The binder covers a mostly β-strand surface of a 4'-phosphopantetheinyl transferase superfamily protein from the Bacillus cereus group. Two binder helices lie across the target's N- and C-terminal strands, where hydrophobic side chains mix with serines and threonines.

Target sequence: MEIYGIGIDILETNSFSGNTNINHLISKILTTKEQMYIQQSNLAKHNFLVISFAFKEAASKAIGTGIFNKKINLQSIELTWENDFVKDIQILGNHNEYKFKLSMTHSSTFILASVIAYRTF

Starting binder: DKARKLIERILRFIDKVFEKALKLKDYFSKEQMEELLELIQFSLQELFKPALDLIFKENPGLSEEEKEEYEKELKEYLERRMREFREEIRKR

Computed backbone of the complex, before any changes:
Amino acid sequence: MEIYGIGIDILETNSFSGNTNINHLISKILTTKEQMYIQQSNLAKHNFLVISFAFKEAASKAIGTGIFNKKINLQSIELTWENDFVKDIQILGNHNEYKFKLSMTHSSTFILASVIAYRTF
Amino acid sequence: DKARKLIERILRFIDKVFEKALKLKDYFSKEQMEELLELIQFSLQELFKPALDLIFKENPGLSEEEKEEYEKELKEYLERRMREFREEIRKR
């Protein structure tokens, strides 16, 4: 087991509030499973999006330059949602050896998502 | 040694978090920056245990005293950076 990288993303909580193209952003940022989950979520779409974006950016920072030497597409990072909380992160495709420890906290102003990417050989 | 290198990566990560956060001071009130500091503290403290657990599993030869010293080092480093951040905000 080895720590591969650590990432954090800091966003304003209202980053997607009032966005007139929010359904387009959902289709661009979220995977099919995440889009199915949002239909049963109690979160407003903009809150679901800002949380998802923050975690995907944090995960990308933790692994992007270290794993692939390239930026990862946000739809290649899939979040597992349970009870309107993010419980897990997966990199889609042939990268299932990477695991994540995650944390999220927020206020009325800021959201912080943080992750540890590690490998299980 | 491998554990020391990983601890140093965590310390450098803490540095980067506070450096990024301090850049926000020109866009937010002092009260909002104190709010951010509390969020940073919570987020980093939530990472210390799983990060240390992973490091210690990779380095099973560490004594319990060495593990406690690493844990203390991370906590003290975070506390110092928080004091420095608070001082920078108050200078405004």

Every structure and binding outcome here comes from computation rather than experiment. Each design is built on and compared with the best design so far, and its changes are dropped unless it takes that place.

## Design 1: position 39

L39→W replaces a helix 2 leucine that nestles among target T105, H106, S107, F110 and L112. Computed binding goes down sharply. The binder no longer has a reliable placement, probably because the indole is too large for this niche.

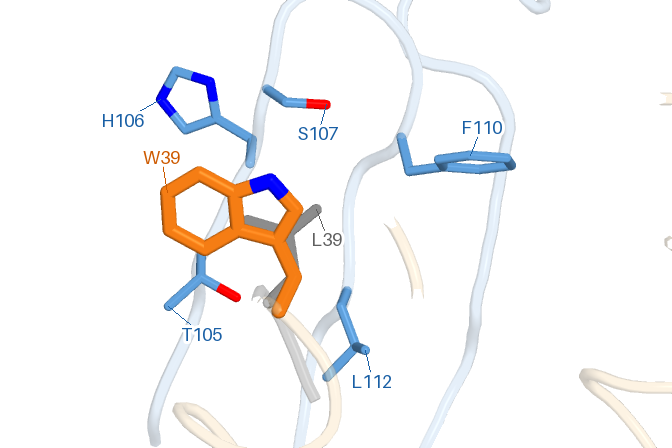
L39→W beside target T105, H106, S107, F110 and L112, with the old side chain gray, the new one orange and target residues blue. Dashes in these pictures mark polar contacts in a single prediction; the text goes by what most predictions agree on, which may be fewer bonds.

## Design 2: positions 6, 28 and 58

In L6→M/F28→I/E58→D, L6 has no lasting contact, loop residue F28 rests against target E12, T109 and F110, and E58 hydrogen-bonds to the backbone of target M1. Predicted affinity is much lower. I28 keeps only target F110, D58 preserves the hydrogen bond, and M6 grazes target I3. Reduced loop packing may contribute, but the changes cannot be separated.

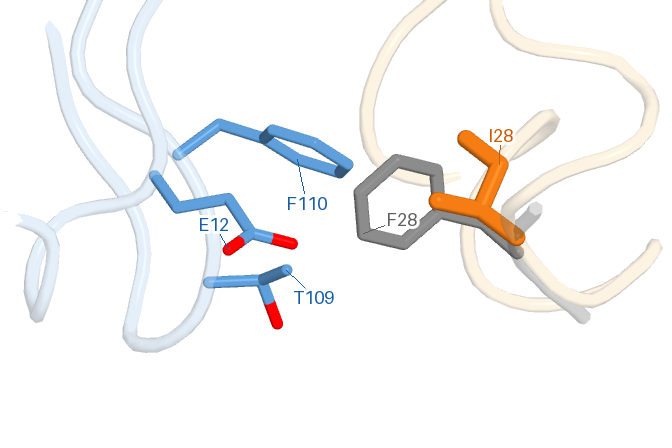
F28→I with target E12, T109 and F110.

## Design 3: positions 13, 36 and 39

F13→L/L36→F/L39→F alters the phenylalanine lying over target I6, G7 and I8, and the leucines flanking target F110. The set is predicted to be very harmful. No dependable complex emerges; crowding by the added rings is plausible, given the earlier tryptophan.

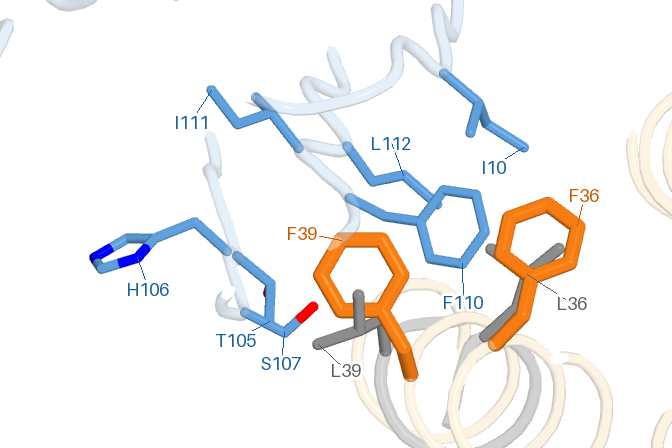
L39→F and L36→F around target T105, F110 and L112.

## Design 4: positions 13, 51 and 57

With F13→I/A51→N/K57→Q, F13 again covers target I6 through I8, A51 skims target I3 and I116, and K57 leans on target M1. Computed binding goes down. N51 meets target I3, but I13 retains only target I6 and Q57 has no stable partner. Binder L39, P50 and L54 also shed contacts, suggesting generally looser packing.

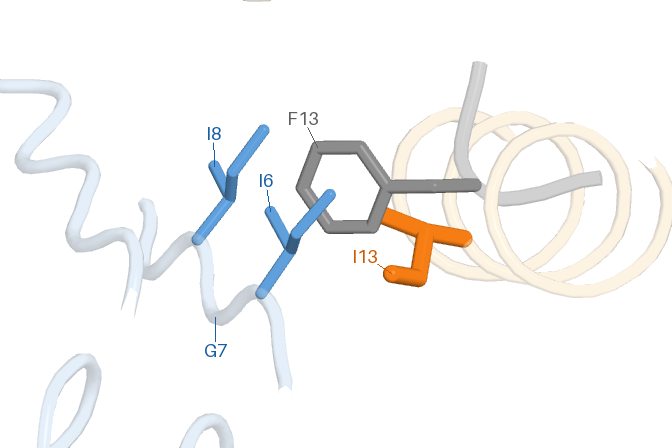
F13→I over target I6, G7 and I8.

## Design 5: position 24

L24→F enlarges a helix 1 residue just within reach of target I10 and F110. Predicted affinity is about the same. The ring settles against target I10, so there seems to be room here but little to gain.

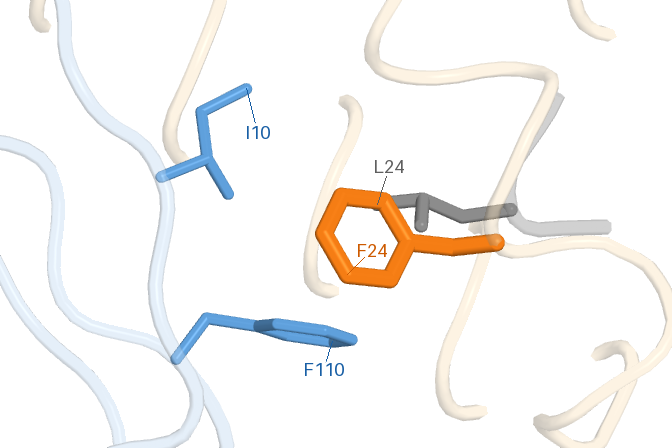
L24→F near target I10 and F110.

## Design 6: positions 9, 39 and 57

R9→L/L39→S/K57→V involves R9, which hydrogen-bonds to the backbone of target I3 and Y4, along with L39 in its niche and K57 on target M1. The combination is expected to reduce affinity. V57 still touches target M1, but L9 cannot make the arginine's bonds, and S39 trades hydrophobic packing for a backbone hydrogen bond to target T105. Either loss could be responsible.

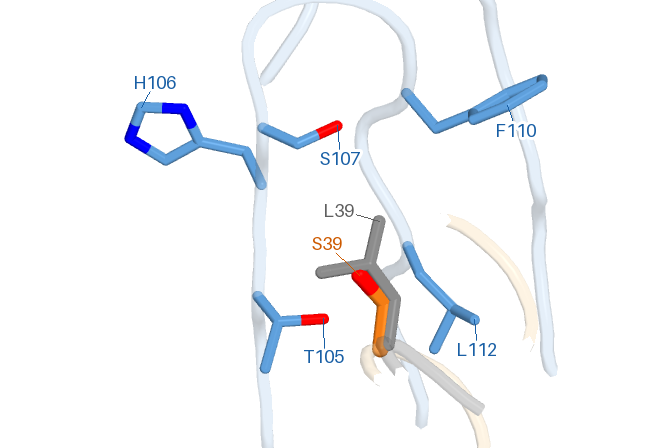
L39→S among target T105, H106, S107, F110 and L112.

## Design 7: position 32

Q32→G removes a helix 2 side chain that only brushes target T109 and F110. Predicted affinity is far lower. G32 still grazes target F110, so contacts hardly explain this; glycine may destabilize the helix.

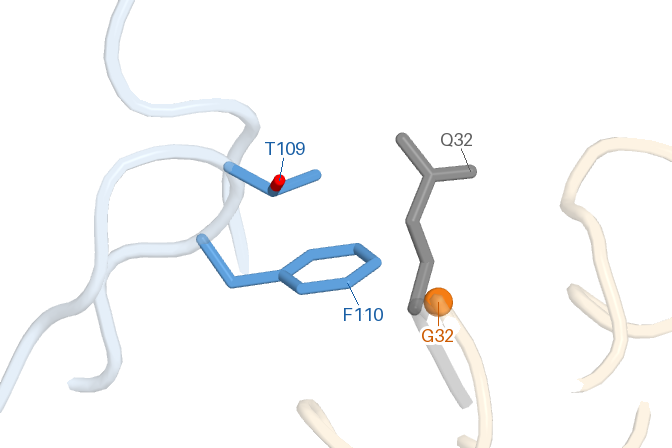
Q32→G beside target T109 and F110.

## Design 8: positions 32, 36 and 46

Q32→Y/L36→E/E46→L takes Q32 at the interface rim, L36 on target F110, and E46, which skims target S103. Computed binding drops steeply. The binder's position becomes uncertain. A carboxylate pressed against target F110 is my first suspect, though nothing isolates it.

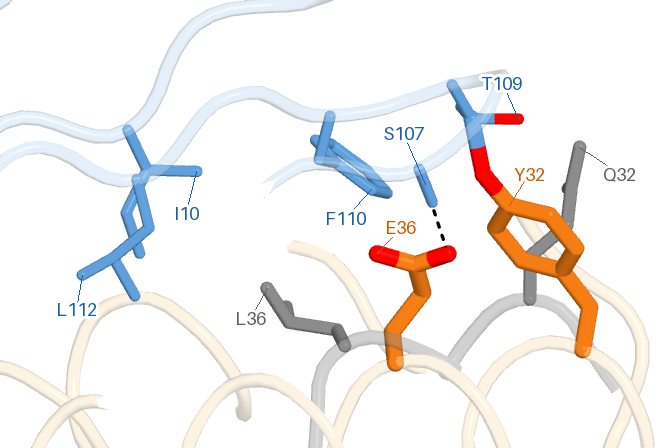
Q32→Y and L36→E near target T109, F110 and L112.

## Design 9: position 54

L54→I alters a helix 2 residue touching target M1, I3 and Y118. The change is predicted to be helpful, and this becomes the best design so far. I54 keeps those partners and adds target E2, so its branching probably fits the start of the strand better.

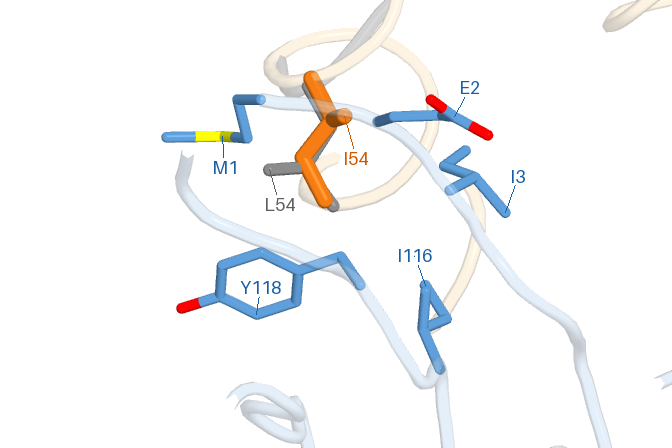
L54→I with target M1, E2, I3 and Y118.

## Design 10: position 32

Q32→K replaces a glutamine now resting on target T109. Computed binding stays about level. The lysine keeps that contact and adds a hydrogen bond to it, perhaps too exposed to water to matter.

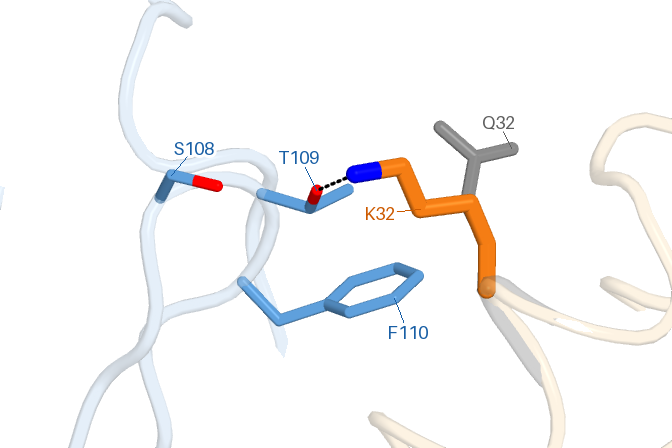
Q32→K beside target S108, T109 and F110.

## Design 11: positions 42, 50 and 58

In F42→K/P50→N/E58→G, F42 lies on target T105, P50 on target K101 and I116, and E58 on target M1 and E2. Predicted affinity is higher, and all three changes carry forward. Each new residue touches less, but binder E35 and L39 gain hydrogen bonds involving backbone at target T109 and T105, and binder E46 reaches target S103. Removing a mid-helix proline may let helix 2 seat better, though the credit is shared.

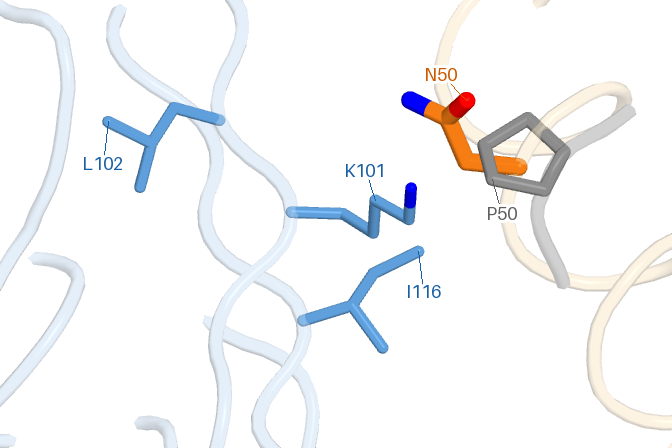
P50→N near target K101, L102 and I116.

## Design 12: positions 6, 43 and 47

For L6→Q/S43→L/L47→V, L6 grazes target I3, S43 sits loosely over target I8, S103, T105, L112 and S114, and L47 contacts target I6 and I116. The trio is expected to enhance affinity, giving a new best design so far. L43 presses against all the serine's neighbors plus target M104, while V47 draws back. Q6 meets target E2 and hydrogen-bonds to the backbone of target I3. Filling a hollow and satisfying a strand edge could both help.

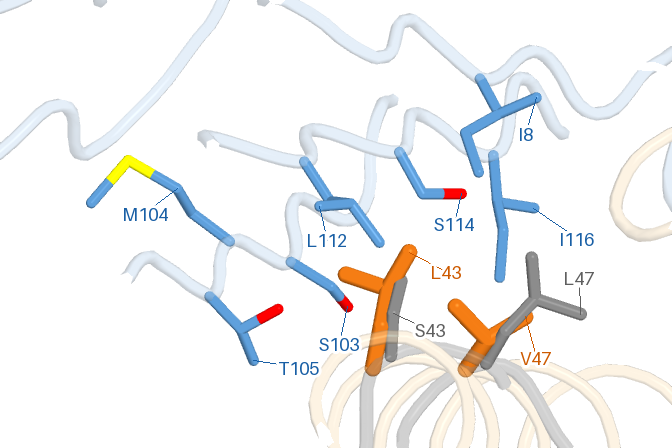
S43→L and L47→V over target I8, S103, T105, L112, S114 and I116.

## Design 13: positions 13, 51 and 57

F13→L/A51→M/K57→R revisits F13 on target I6 through I8, A51 near target I3 and I116, and K57 on target M1. Computed binding is essentially unchanged. L13 holds only target I6, M51 reaches target I3, and R57 stays on target M1. Gains may offset losses, but the ring appears dispensable in this setting.

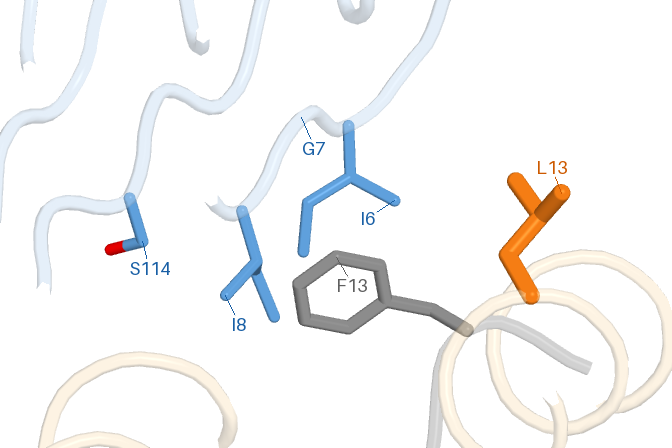
F13→L near target I6, G7 and I8.

## Design 14: position 28

F28→L removes the ring lying against target E12, T109 and F110. This is predicted to be harmless, with no gain. L28 touches only target F110, which binder Q32 and E35 now also contact, perhaps compensating. Shrinking this residue therefore need not explain the second design's decline.

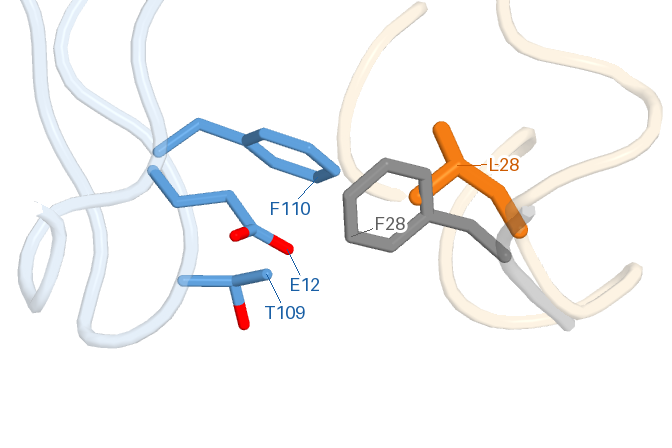
F28→L with target E12, T109 and F110.

## Design 15: position 32

Q32→L swaps the glutamine, here only lightly touching target T109 and F110. Predicted affinity holds steady. L32 lies on target T109. Glutamine, lysine and leucine all suit helices, which may matter more here than contacts.

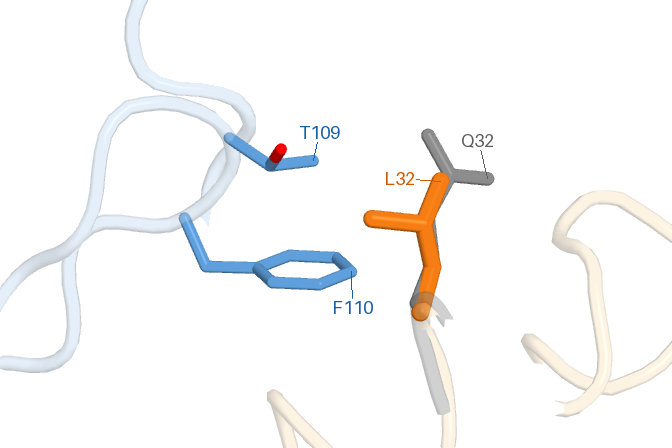
Q32→L beside target T109 and F110.

## Design 16: positions 28, 40 and 50

In F28→Y/I40→L/N50→H, F28 covers target E12, T109 and F110, I40 meets target L112, and N50 meets target K101. Computed binding barely moves. Packing largely persists, while Y28 hydrogen-bonds to target E12 and H50 to the backbone of target L102. These bonds may simply replace ones to water.

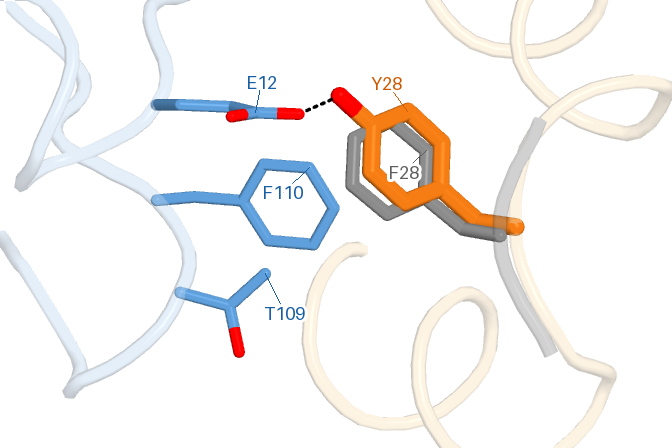
F28→Y with target E12, T109 and F110.

## Design 17: position 51

A51→T enlarges an alanine just short of packing with target I3 and I116. The expected effect on affinity is neutral. T51 engages both, but a hydroxyl among hydrophobic groups may cancel the benefit.

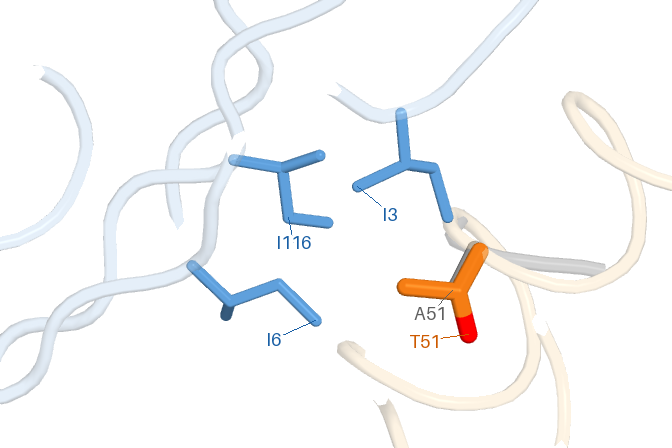
A51→T near target I3, I6 and I116.

## Design 18: positions 32, 35 and 43

Q32→S/E35→Y/L43→F involves Q32 near target T109 and F110, E35, hydrogen-bonded to target S107 and T109, and L43 in its hollow around target L112. Predicted affinity is lower. S32 grazes target F110 and Y35 loses both bonds. F43 adds target A113, but binder L36 and L39 lose contacts. The ring may prop the helix away, though the missing bonds or the serine could equally matter.

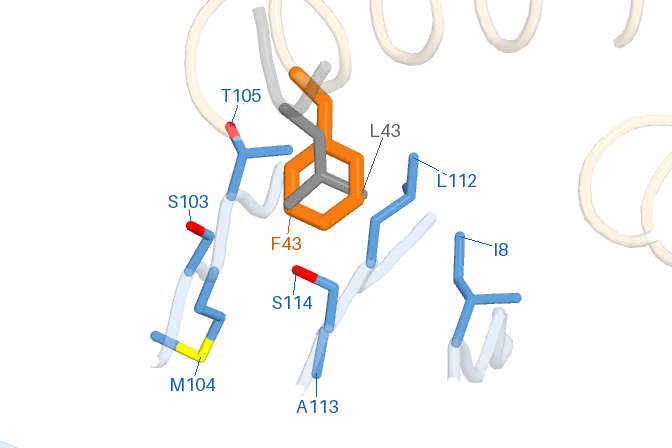
L43→F among target I8, S103, T105, L112, A113 and S114.

## What this target wants

The best overall is design 12, carrying L6→Q/F42→K/S43→L/L47→V/P50→N/L54→I/E58→G. Its modelled interface is confident and its predicted affinity is far above that of the starting binder.

Final binder: DKARKQIERILRFIDKVFEKALKLKDYFSKEQMEELLELIQKLLQEVFKNALDIIFKGNPGLSEEEKEEYEKELKEYLERRMREFREEIRKR

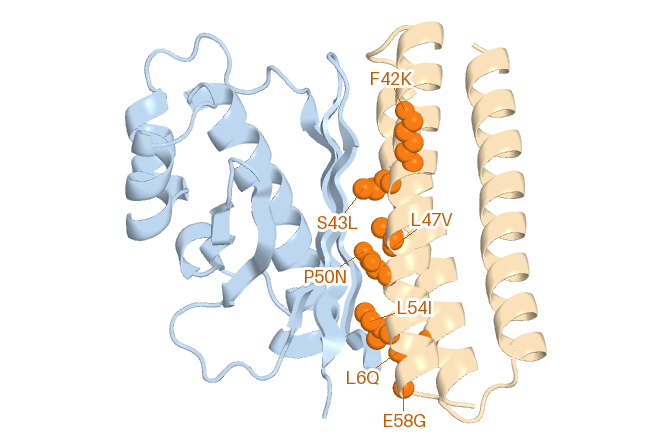
The final complex, with the target pale blue, the binder pale orange and side chains that differ from the start as orange spheres.

The predictions favor a medium-sized aliphatic core at binder positions 36, 39, 40 and 43, covering target T105, F110 and L112, with isoleucine at 54 against the target's N-terminus and Y118. Binder F13 and V17 cover the target's first strand around I8, and F28 meets target F110, although leucine can serve at 13 or 28.

Around this core, the favored design has polar anchors: binder Q6 and R9 on the backbone of target I3 and Y4, and binder E35 on target S107 and T109. It also lacks the proline at 50. Evidence for these comes from combined changes, and extra peripheral contacts brought little.

The clearest things to avoid are tryptophan at binder position 39 and glycine at 32. More tentatively, the predictions disfavor aromatic rings at 36, 39 or 43, charge at 36, serine at 39, and giving up the hydrogen bonds of R9 or E35.